User: The target is a thioredoxin family protein from Bellilinea.

Target sequence: MSNFPIDRETWQKGLTVEEFVESMTQHQEPMRRRLEQVRLQPQEIAQIQKLDRRLYLAVMTEDWCSDCLMVLPILVKLAQASGKIEVKVFIRREWPALRSFYQSQDIPSIPVATFLDDQFQPLVTWIERPRAAHHRLAEWKLAHPEVEQIRRRADLSSEEKRQLLKEVLDQLLVEMEEWYAEELQSETVREILELLGLESVGSGI

Starting minibinder sequence: MTPEEQEAQIRIMWRHMKRRHGDGVSFESFKLQFLPFYEIMSGDEGMAMEQIYLLFKLLVRVKTDEELRQ

The two are predicted to dock like this:
Amino acid sequence: MSNFPIDRETWQKGLTVEEFVESMTQHQEPMRRRLEQVRLQPQEIAQIQKLDRRLYLAVMTEDWCSDCLMVLPILVKLAQASGKIEVKVFIRREWPALRSFYQSQDIPSIPVATFLDDQFQPLVTWIERPRAAHHRLAEWKLAHPEVEQIRRRADLSSEEKRQLLKEVLDQLLVEMEEWYAEELQSETVREILELLGLESVGSGI
Amino acid sequence: MTPEEQEAQIRIMWRHMKRRHGDGVSFESFKLQFLPFYEIMSGDEGMAMEQIYLLFKLLVRVKTDEELRQ
């Protein structure tokens, strides 16, 4: 992380969360709803409030990113609860140096959230989605063979396949929001607390 | 995008997938599964390869080298 491309001057050019939401052309209304509706558990609030230093959270993403719709509200609520974390958004297509930096680390995915100290030195990075989300997705894929079936249909044009795959994606996104409500929000918070050395369960005290 | 640039991007995606989800898929097996999906999703809509990769991760169960031999 020694060559992280966000220093204090670059940080000033990042979007506030509100500016990012205002700029969104996809997912804007669901994002506003989730920003309002996400609530941290009391234990999670207590743990993030143990943070004893000022941090800056740089989030690289795009408005079309489904994982951002799920995760950015959680990051914002954690930052708010801490009273010590400022959040800014860096739209990937507008920040090629940041994109290239993460790609050099073999990170082609978004959202990517890097916590910076008060000297803007990178401390830790959280990527895309919680590990438990990959388990849910693996199970979902086994239960939905239609994705492979659509891809194999020699009688369909690429455009027809795209349309059918978009319909499957719409259904998946409905289920993902349910998975976050049931489990993945808590798992996201747990992973971030662990990265920050604030994990609650016996190891973080 | 040149063929060399495309392959370099696919290799980044493959290394990322290996790191987060484990081994069992060679680069060539990954490429053989990703490229047909990329061709379907890219069309004339101008989606970047990185966006299509994220859709691939959401929708496609990647088969291991062993599974592909079957």

Model: All structures and binding effects discussed here are computed, not measured.

User: Does M13D/I40Q in the binder favour binding or disfavour it?

Model: It strongly disfavours predicted binding, so the starting design remains the baseline. Binder I40, in helix 2, lies against target R151, K161 and R162 and makes a backbone hydrogen bond to R162, while binder M13, in helix 1, only grazes target P108. The variant has no reliable pose. Polar glutamine may suit the hydrocarbon stems of those basic residues poorly, but either substitution could be responsible.

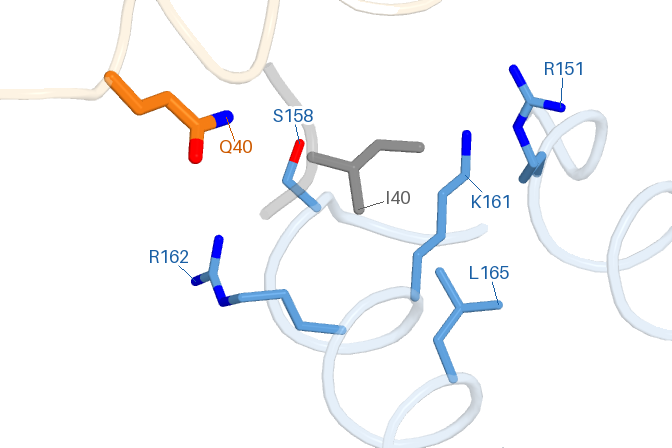
I40Q overlaid on the baseline pose near target R151, K161 and R162, with the old side chain gray, the new one orange and target residues blue. In every panel, a dashed line is a polar contact in that particular model; only those that persist from model to model count as bonds in the text.

User: Does I12V/S42T reduce the binder's affinity for the target?

Model: Yes, predicted affinity falls sharply, and the pair is dropped. Binder I12, in helix 1, rests on target D106 and P108; binder S42, in helix 2, hardly reaches target R162. The variant cannot be placed with confidence. Valine may be too short, or branched threonine may strain the helix.

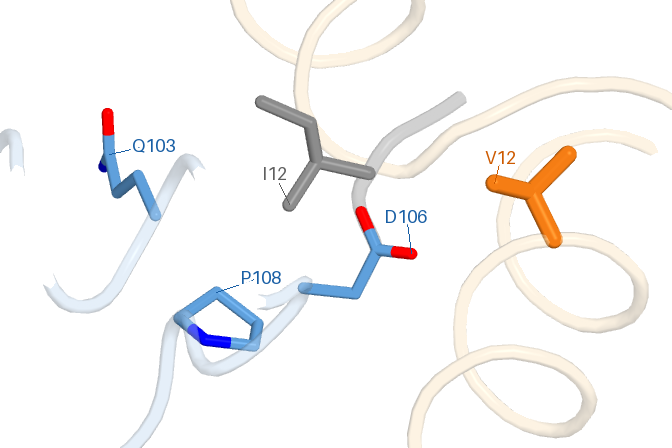
I12V overlaid on the baseline pose beside target Q103, D106 and P108.

User: Is it true that L55Y would leave binding unaffected?

Model: No, binding is predicted to rise, and this variant becomes the baseline. In binder helix 3, L55 only brushes target L169, whereas tyrosine packs against both L169 and W64. Nearby, binder L58 gains contact with target L169, and binder L59 with target V147 and L165. The larger aromatic side chain probably fills this hydrophobic region better and helps seat the helix.

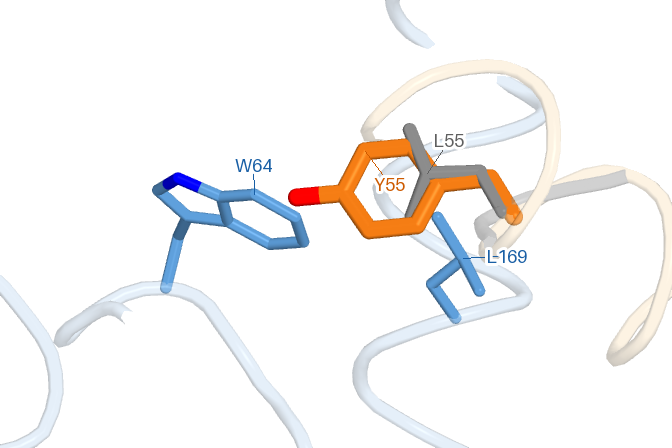
L55Y with target W64 and L169.

User: Tell me whether F37D leaves binding better or worse than the baseline.

Model: Far worse in the prediction, so F37 stays. This ring in binder helix 2 lies against target R151, and no dependable pose emerges with aspartate. A negative charge might seem a natural partner for arginine, but the site appears to need the broad surface that phenylalanine offers.

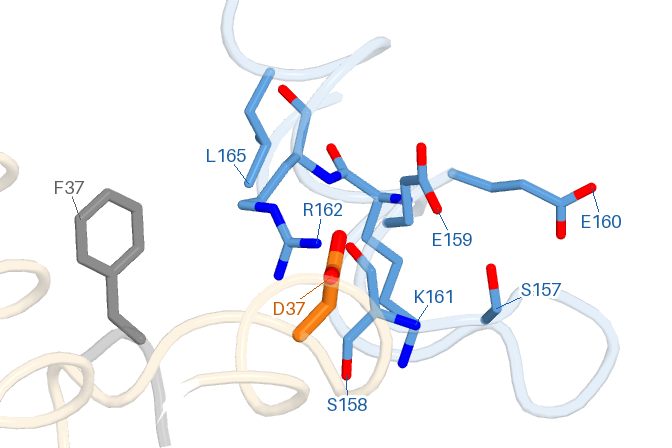
F37D overlaid on the baseline pose, with target residues including S158, K161, R162 and L165.

User: Does M17H/R19Y render the binder less effective at binding the target?

Model: No, it is predicted to be more effective, and both helix 1 substitutions join the baseline. Binder position 17 has no stable target contact before or after. Binder R19 rests on target D106 and hydrogen bonds to its backbone, while Y19 holds no lasting contact. Binder L58 gains target M176, but binder R20 loses its hydrogen bond to target H134, and binder H21 its packing there. These contacts do not readily explain the improvement.

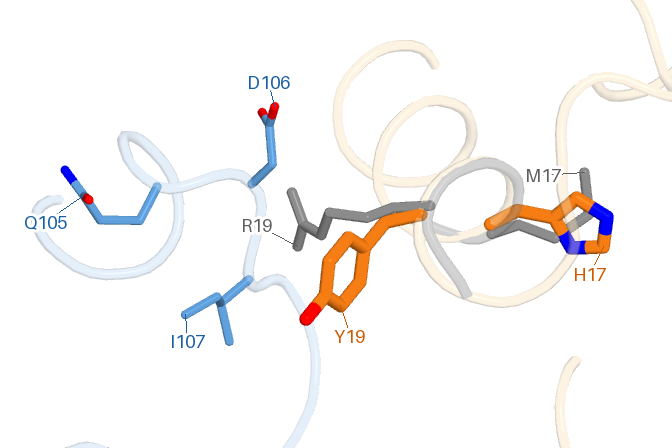
M17H/R19Y with target Q105, D106 and I107.

User: Is I12L/E50Q favourable or unfavourable for binding?

Model: Highly unfavourable, as modelled, and neither substitution is kept. Binder I12 touches target Q103, D106 and P108, but leucine retains only Q103. Binder E50, in helix 3, packs against target R92, forms a salt bridge with R99 and hydrogen bonds to Q103; neutral glutamine merely leans on R99. Binder R15, Y53 and L54 also lose their packing against target D106, P108 and S109, respectively. Altered shape at 12 and lost charge at 50 are both plausible causes.

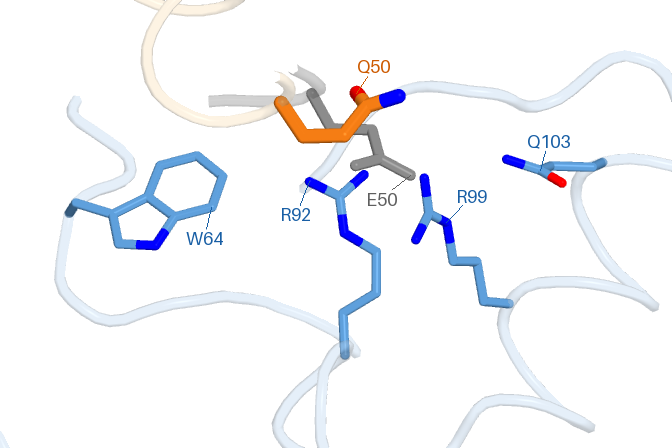
E50Q with target W64, R92, R99 and Q103.

User: Does L54I lower affinity for the target?

Model: No, computed affinity seems steady, and the baseline keeps L54. Either side chain at this binder helix 3 position sits against target W64, S109 and I110. Binder E50 gains a salt bridge with target R92, while binder L58 loses target M176. The site seems to accept a similarly sized hydrophobic residue with different branching.

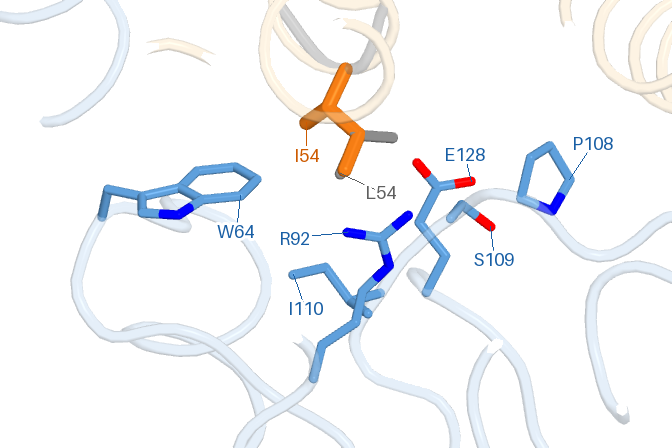
L54I with target W64, S109 and I110.

User: Would Y19R/K57A leave binding to the target unaffected?

Model: Yes, predicted binding is essentially unaffected, so the baseline stands. Binder R19 again rests on target D106 and hydrogen bonds to the backbone of Q105 and D106. In binder helix 3, K57 forms a salt bridge with target E128 but also sits near the positive target R129. Alanine removes both interactions and keeps the backbone hydrogen bond to target K141. The lost attraction and relieved repulsion may roughly cancel.

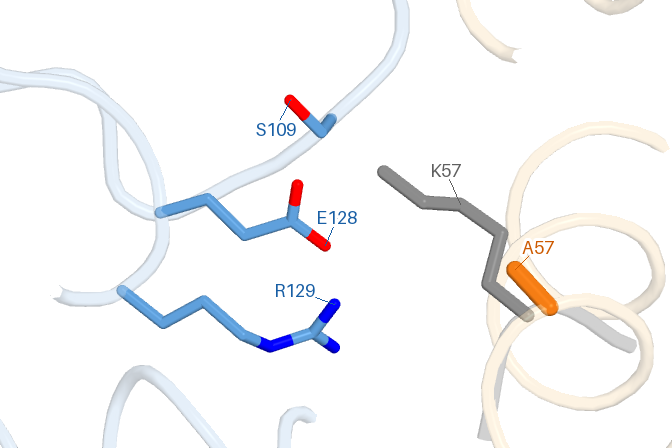
K57A with target S109, E128 and R129.

User: Is binding better or worse than the baseline with E45P/L54I?

Model: Neither; modelled binding looks about equal, and the pair is not carried forward. Binder position 45 lies in a loop and makes no persistent target contact as either residue, which may be why proline is tolerated. Binder I54 again preserves leucine's contacts with target W64, S109 and I110.

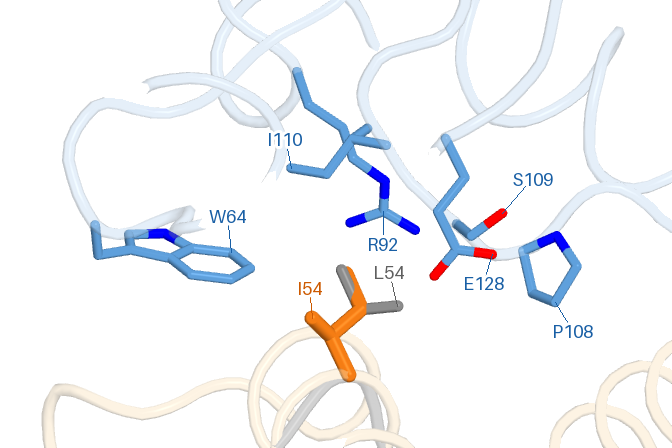
L54I amid target W64, P108, S109 and I110.

User: Does K57A alone make the binder less effective?

Model: No, it is expected to bind equally well, and K57 stays in the baseline. Alanine again gives up the salt bridge to target E128 and avoids the like charge of target R129. The hydrogen bond to target K141 survives because it uses the binder's backbone. The lysine side chain therefore appears to add little overall.

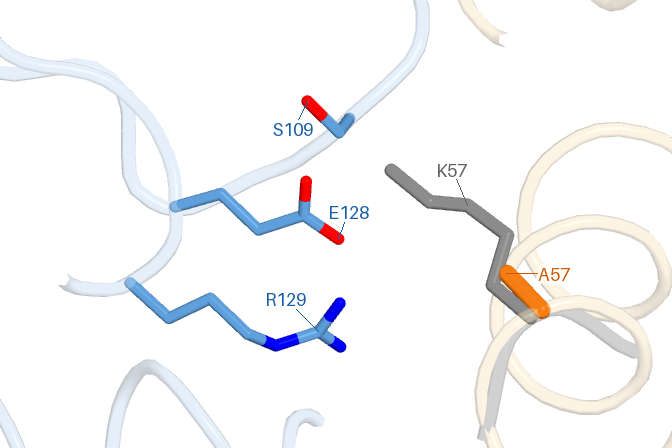
K57A beside target E128 and R129.

User: Does Y19R on its own favour binding or disfavour it?

Model: Neither, it seems from the prediction, so Y19 is retained. Binder Y19 has no stable contact, and arginine here only skims target Q105, while binder R20 regains its hydrogen bond to target H134. Since this reversal keeps H17 and costs nothing evident, the earlier gain from M17H/R19Y probably owes more to M17H, though no direct contact shows why.

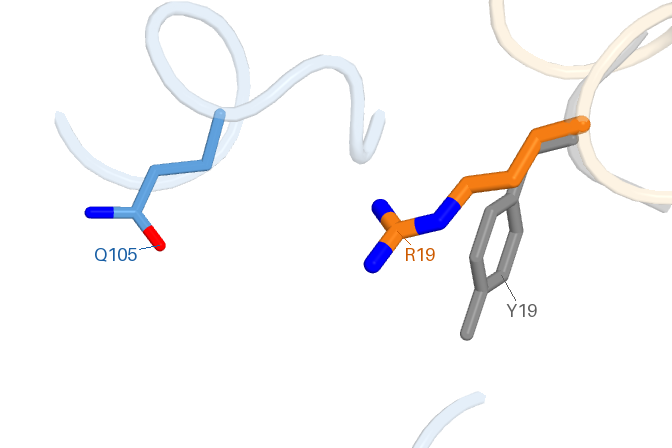
Y19R with target Q105.

User: Does Y55L reduce the binder's affinity?

Model: Yes, predicted affinity decreases, and Y55 is kept. Binder Y55 lies against target W64 and L169, whereas leucine scarcely reaches L169. Binder M41 and L59 also lose contact with target L165. This mirrors the earlier L55Y result and suggests that the ring supports the surrounding packing as well as its own.

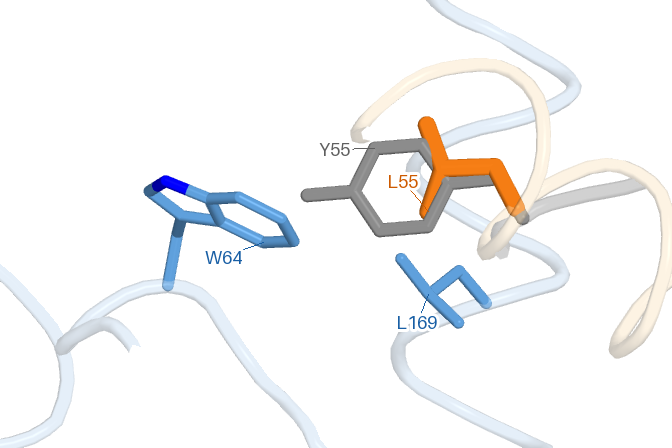
Y55L with target W64 and L169.

User: Is it true that P36E/M47L would make no difference to binding?

Model: Yes, computed binding is essentially unchanged, as is the baseline. In binder helix 2, P36 just grazes target R151, while glutamate forms salt bridges with R151 and R152. Binder loop position 47 barely meets target K166 either way. Binder K63 gains a salt bridge with target E148, and binder Y55 loses target W64. The new charge pairs may offset that loss, or both may matter little, since salt bridges must compete with water.

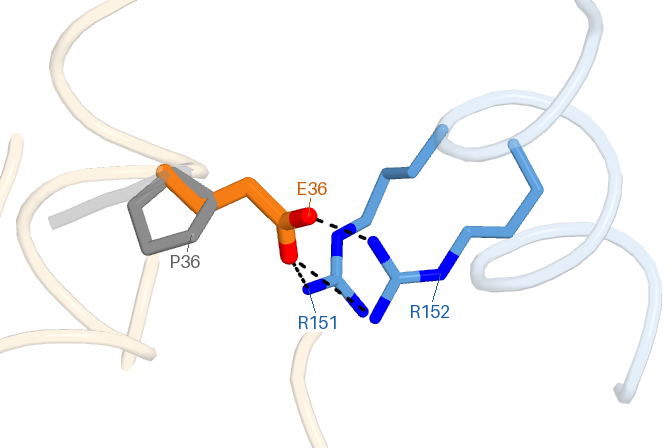
P36E with target R151 and R152.

User: Tell me whether Q33D/Y55I binds better or worse than the baseline.

Model: Worse, by prediction, so it is set aside. In binder helix 2, Q33 has only glancing contact with target R151, and aspartate adds a salt bridge and a backbone hydrogen bond there. Binder I55 keeps target L169 but misses W64. Binder R15, Y53 and L58 lose packing against target D106, P108 and L172, respectively. Removing the ring is a likely cause, given Y55L, although Q33D could contribute.

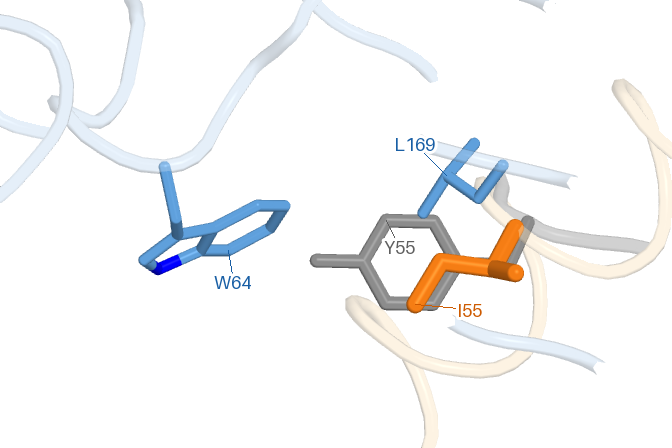
Y55I with target W64 and L169.

User: Does H17Y/K57R render the binder less effective?

Model: No, it is modelled as equally effective, and the baseline holds. Binder position 17 still has no regular target partner. Binder R57 behaves like lysine, pairing with target E128, lying near R129 and keeping the backbone hydrogen bond to K141, as might be expected when charge is conserved. Hydrogen bonds from binder H16 and R20 shift and binder L54 loses target I110, with no apparent net effect.

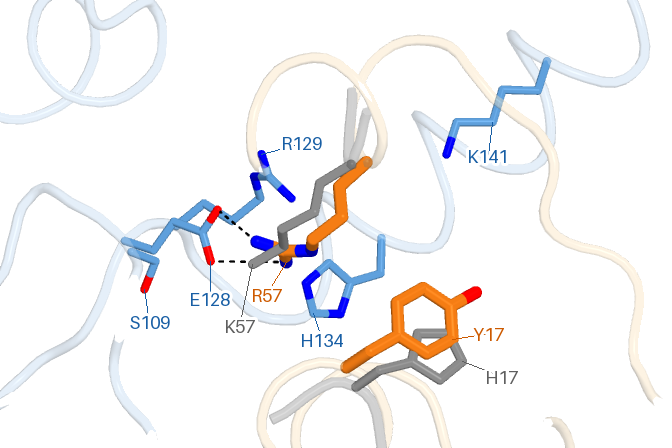
H17Y/K57R with target E128, R129, H134 and K141.

User: Does M41D work for binding or against it?

Model: Heavily against it in the prediction, so M41 remains. This methionine in binder helix 2 nestles against target R162 and L165, and the aspartate variant yields no trustworthy pose. A short, charged side chain probably cannot cover the leucine and the arginine's stem, and would be costly to shield from water.

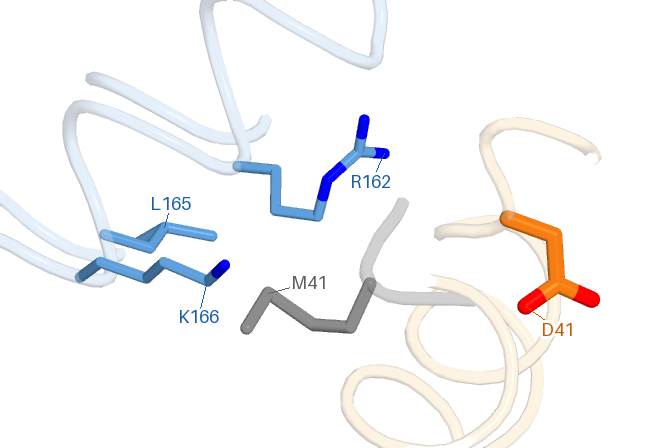
M41D overlaid on the baseline pose near target R162, L165 and K166.

User: Does L59P/V60A weaken affinity for the target?

Model: Yes, expected affinity drops steeply, and both substitutions are discarded. Binder L59, at the end of helix 3, sits among target W140, V147, L165, V168 and L169. Binder V60, in the following loop, touches target R151 and makes a backbone hydrogen bond to K141. The variant's placement is uncertain. Proline could distort the helix end and leave the hydrophobic pocket underfilled, while alanine offers less surface, but their effects cannot be separated.

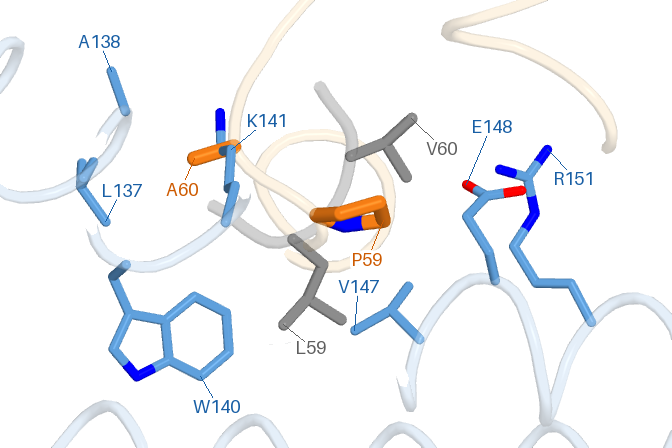
L59P/V60A overlaid on the baseline pose near target W140, K141, V147 and R151.

User: Would L54I/L59I leave binding as it is?

Model: Yes, predicted binding is about the same, and the baseline keeps both leucines. Binder I54 holds target W64 and I110 but loses S109. Binder I59 holds target W140, V147, V168 and L169 but loses L165. Preserving hydrophobic bulk seems to matter more at these positions than preserving every contact.

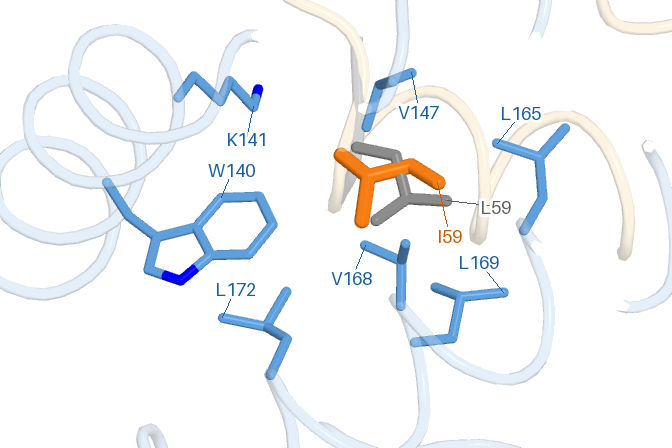
L59I with target W140, V147, L165, V168 and L169.

User: Which design comes out best overall?

Model: The one carrying M17H/R19Y/L55Y. It is predicted to bind far better than the starting design, with a confidently modelled interface.

Its sequence: MTPEEQEAQIRIMWRHHKYRHGDGVSFESFKLQFLPFYEIMSGDEGMAMEQIYLYFKLLVRVKTDEELRQ

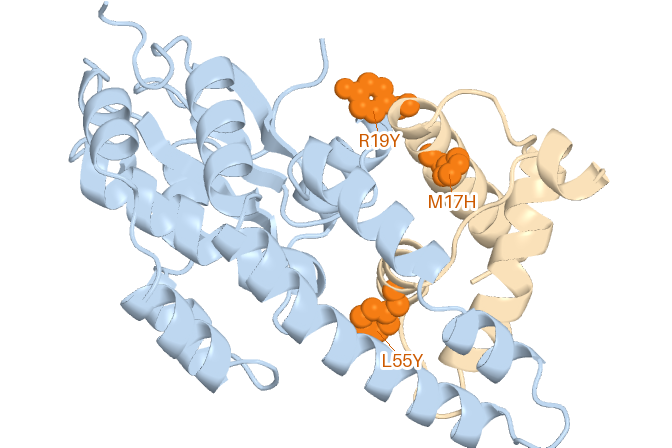
The whole final complex, with the target pale blue, the binder pale orange and the M17H/R19Y/L55Y side chains as orange spheres.

User: What does this target want from a binder?

Model: The predictions favour a hydrophobic face on binder helix 3. Binder L54 covers target W64 and I110, while binder L58 and L59 meet the target's helical surface around L137, W140, L169 and L172. Isoleucine is tolerated at 54 and 59. At 55, tyrosine does better than leucine, the clearest gain from a single substitution.

On binder helix 2, they favour large nonpolar side chains at 37 and 41, and probably 40, against target R151, K161, R162 and L165. Although this patch is positively charged, aspartate at 37 or 41 is strongly disfavoured, and variants adding salt bridges from 33 or 36 bring no net gain.

They also support keeping binder I12 against target P108, binder E50 paired with target R99, and proline out of binder position 59, though that evidence comes from paired substitutions. Binder H17 seems helpful for reasons the contacts leave unclear. Binder positions 19, 36, 45, 47 and 57 accept the substitutions tried. The main thing to avoid, by these predictions, is trading well-packed nonpolar surface for a complementary charge.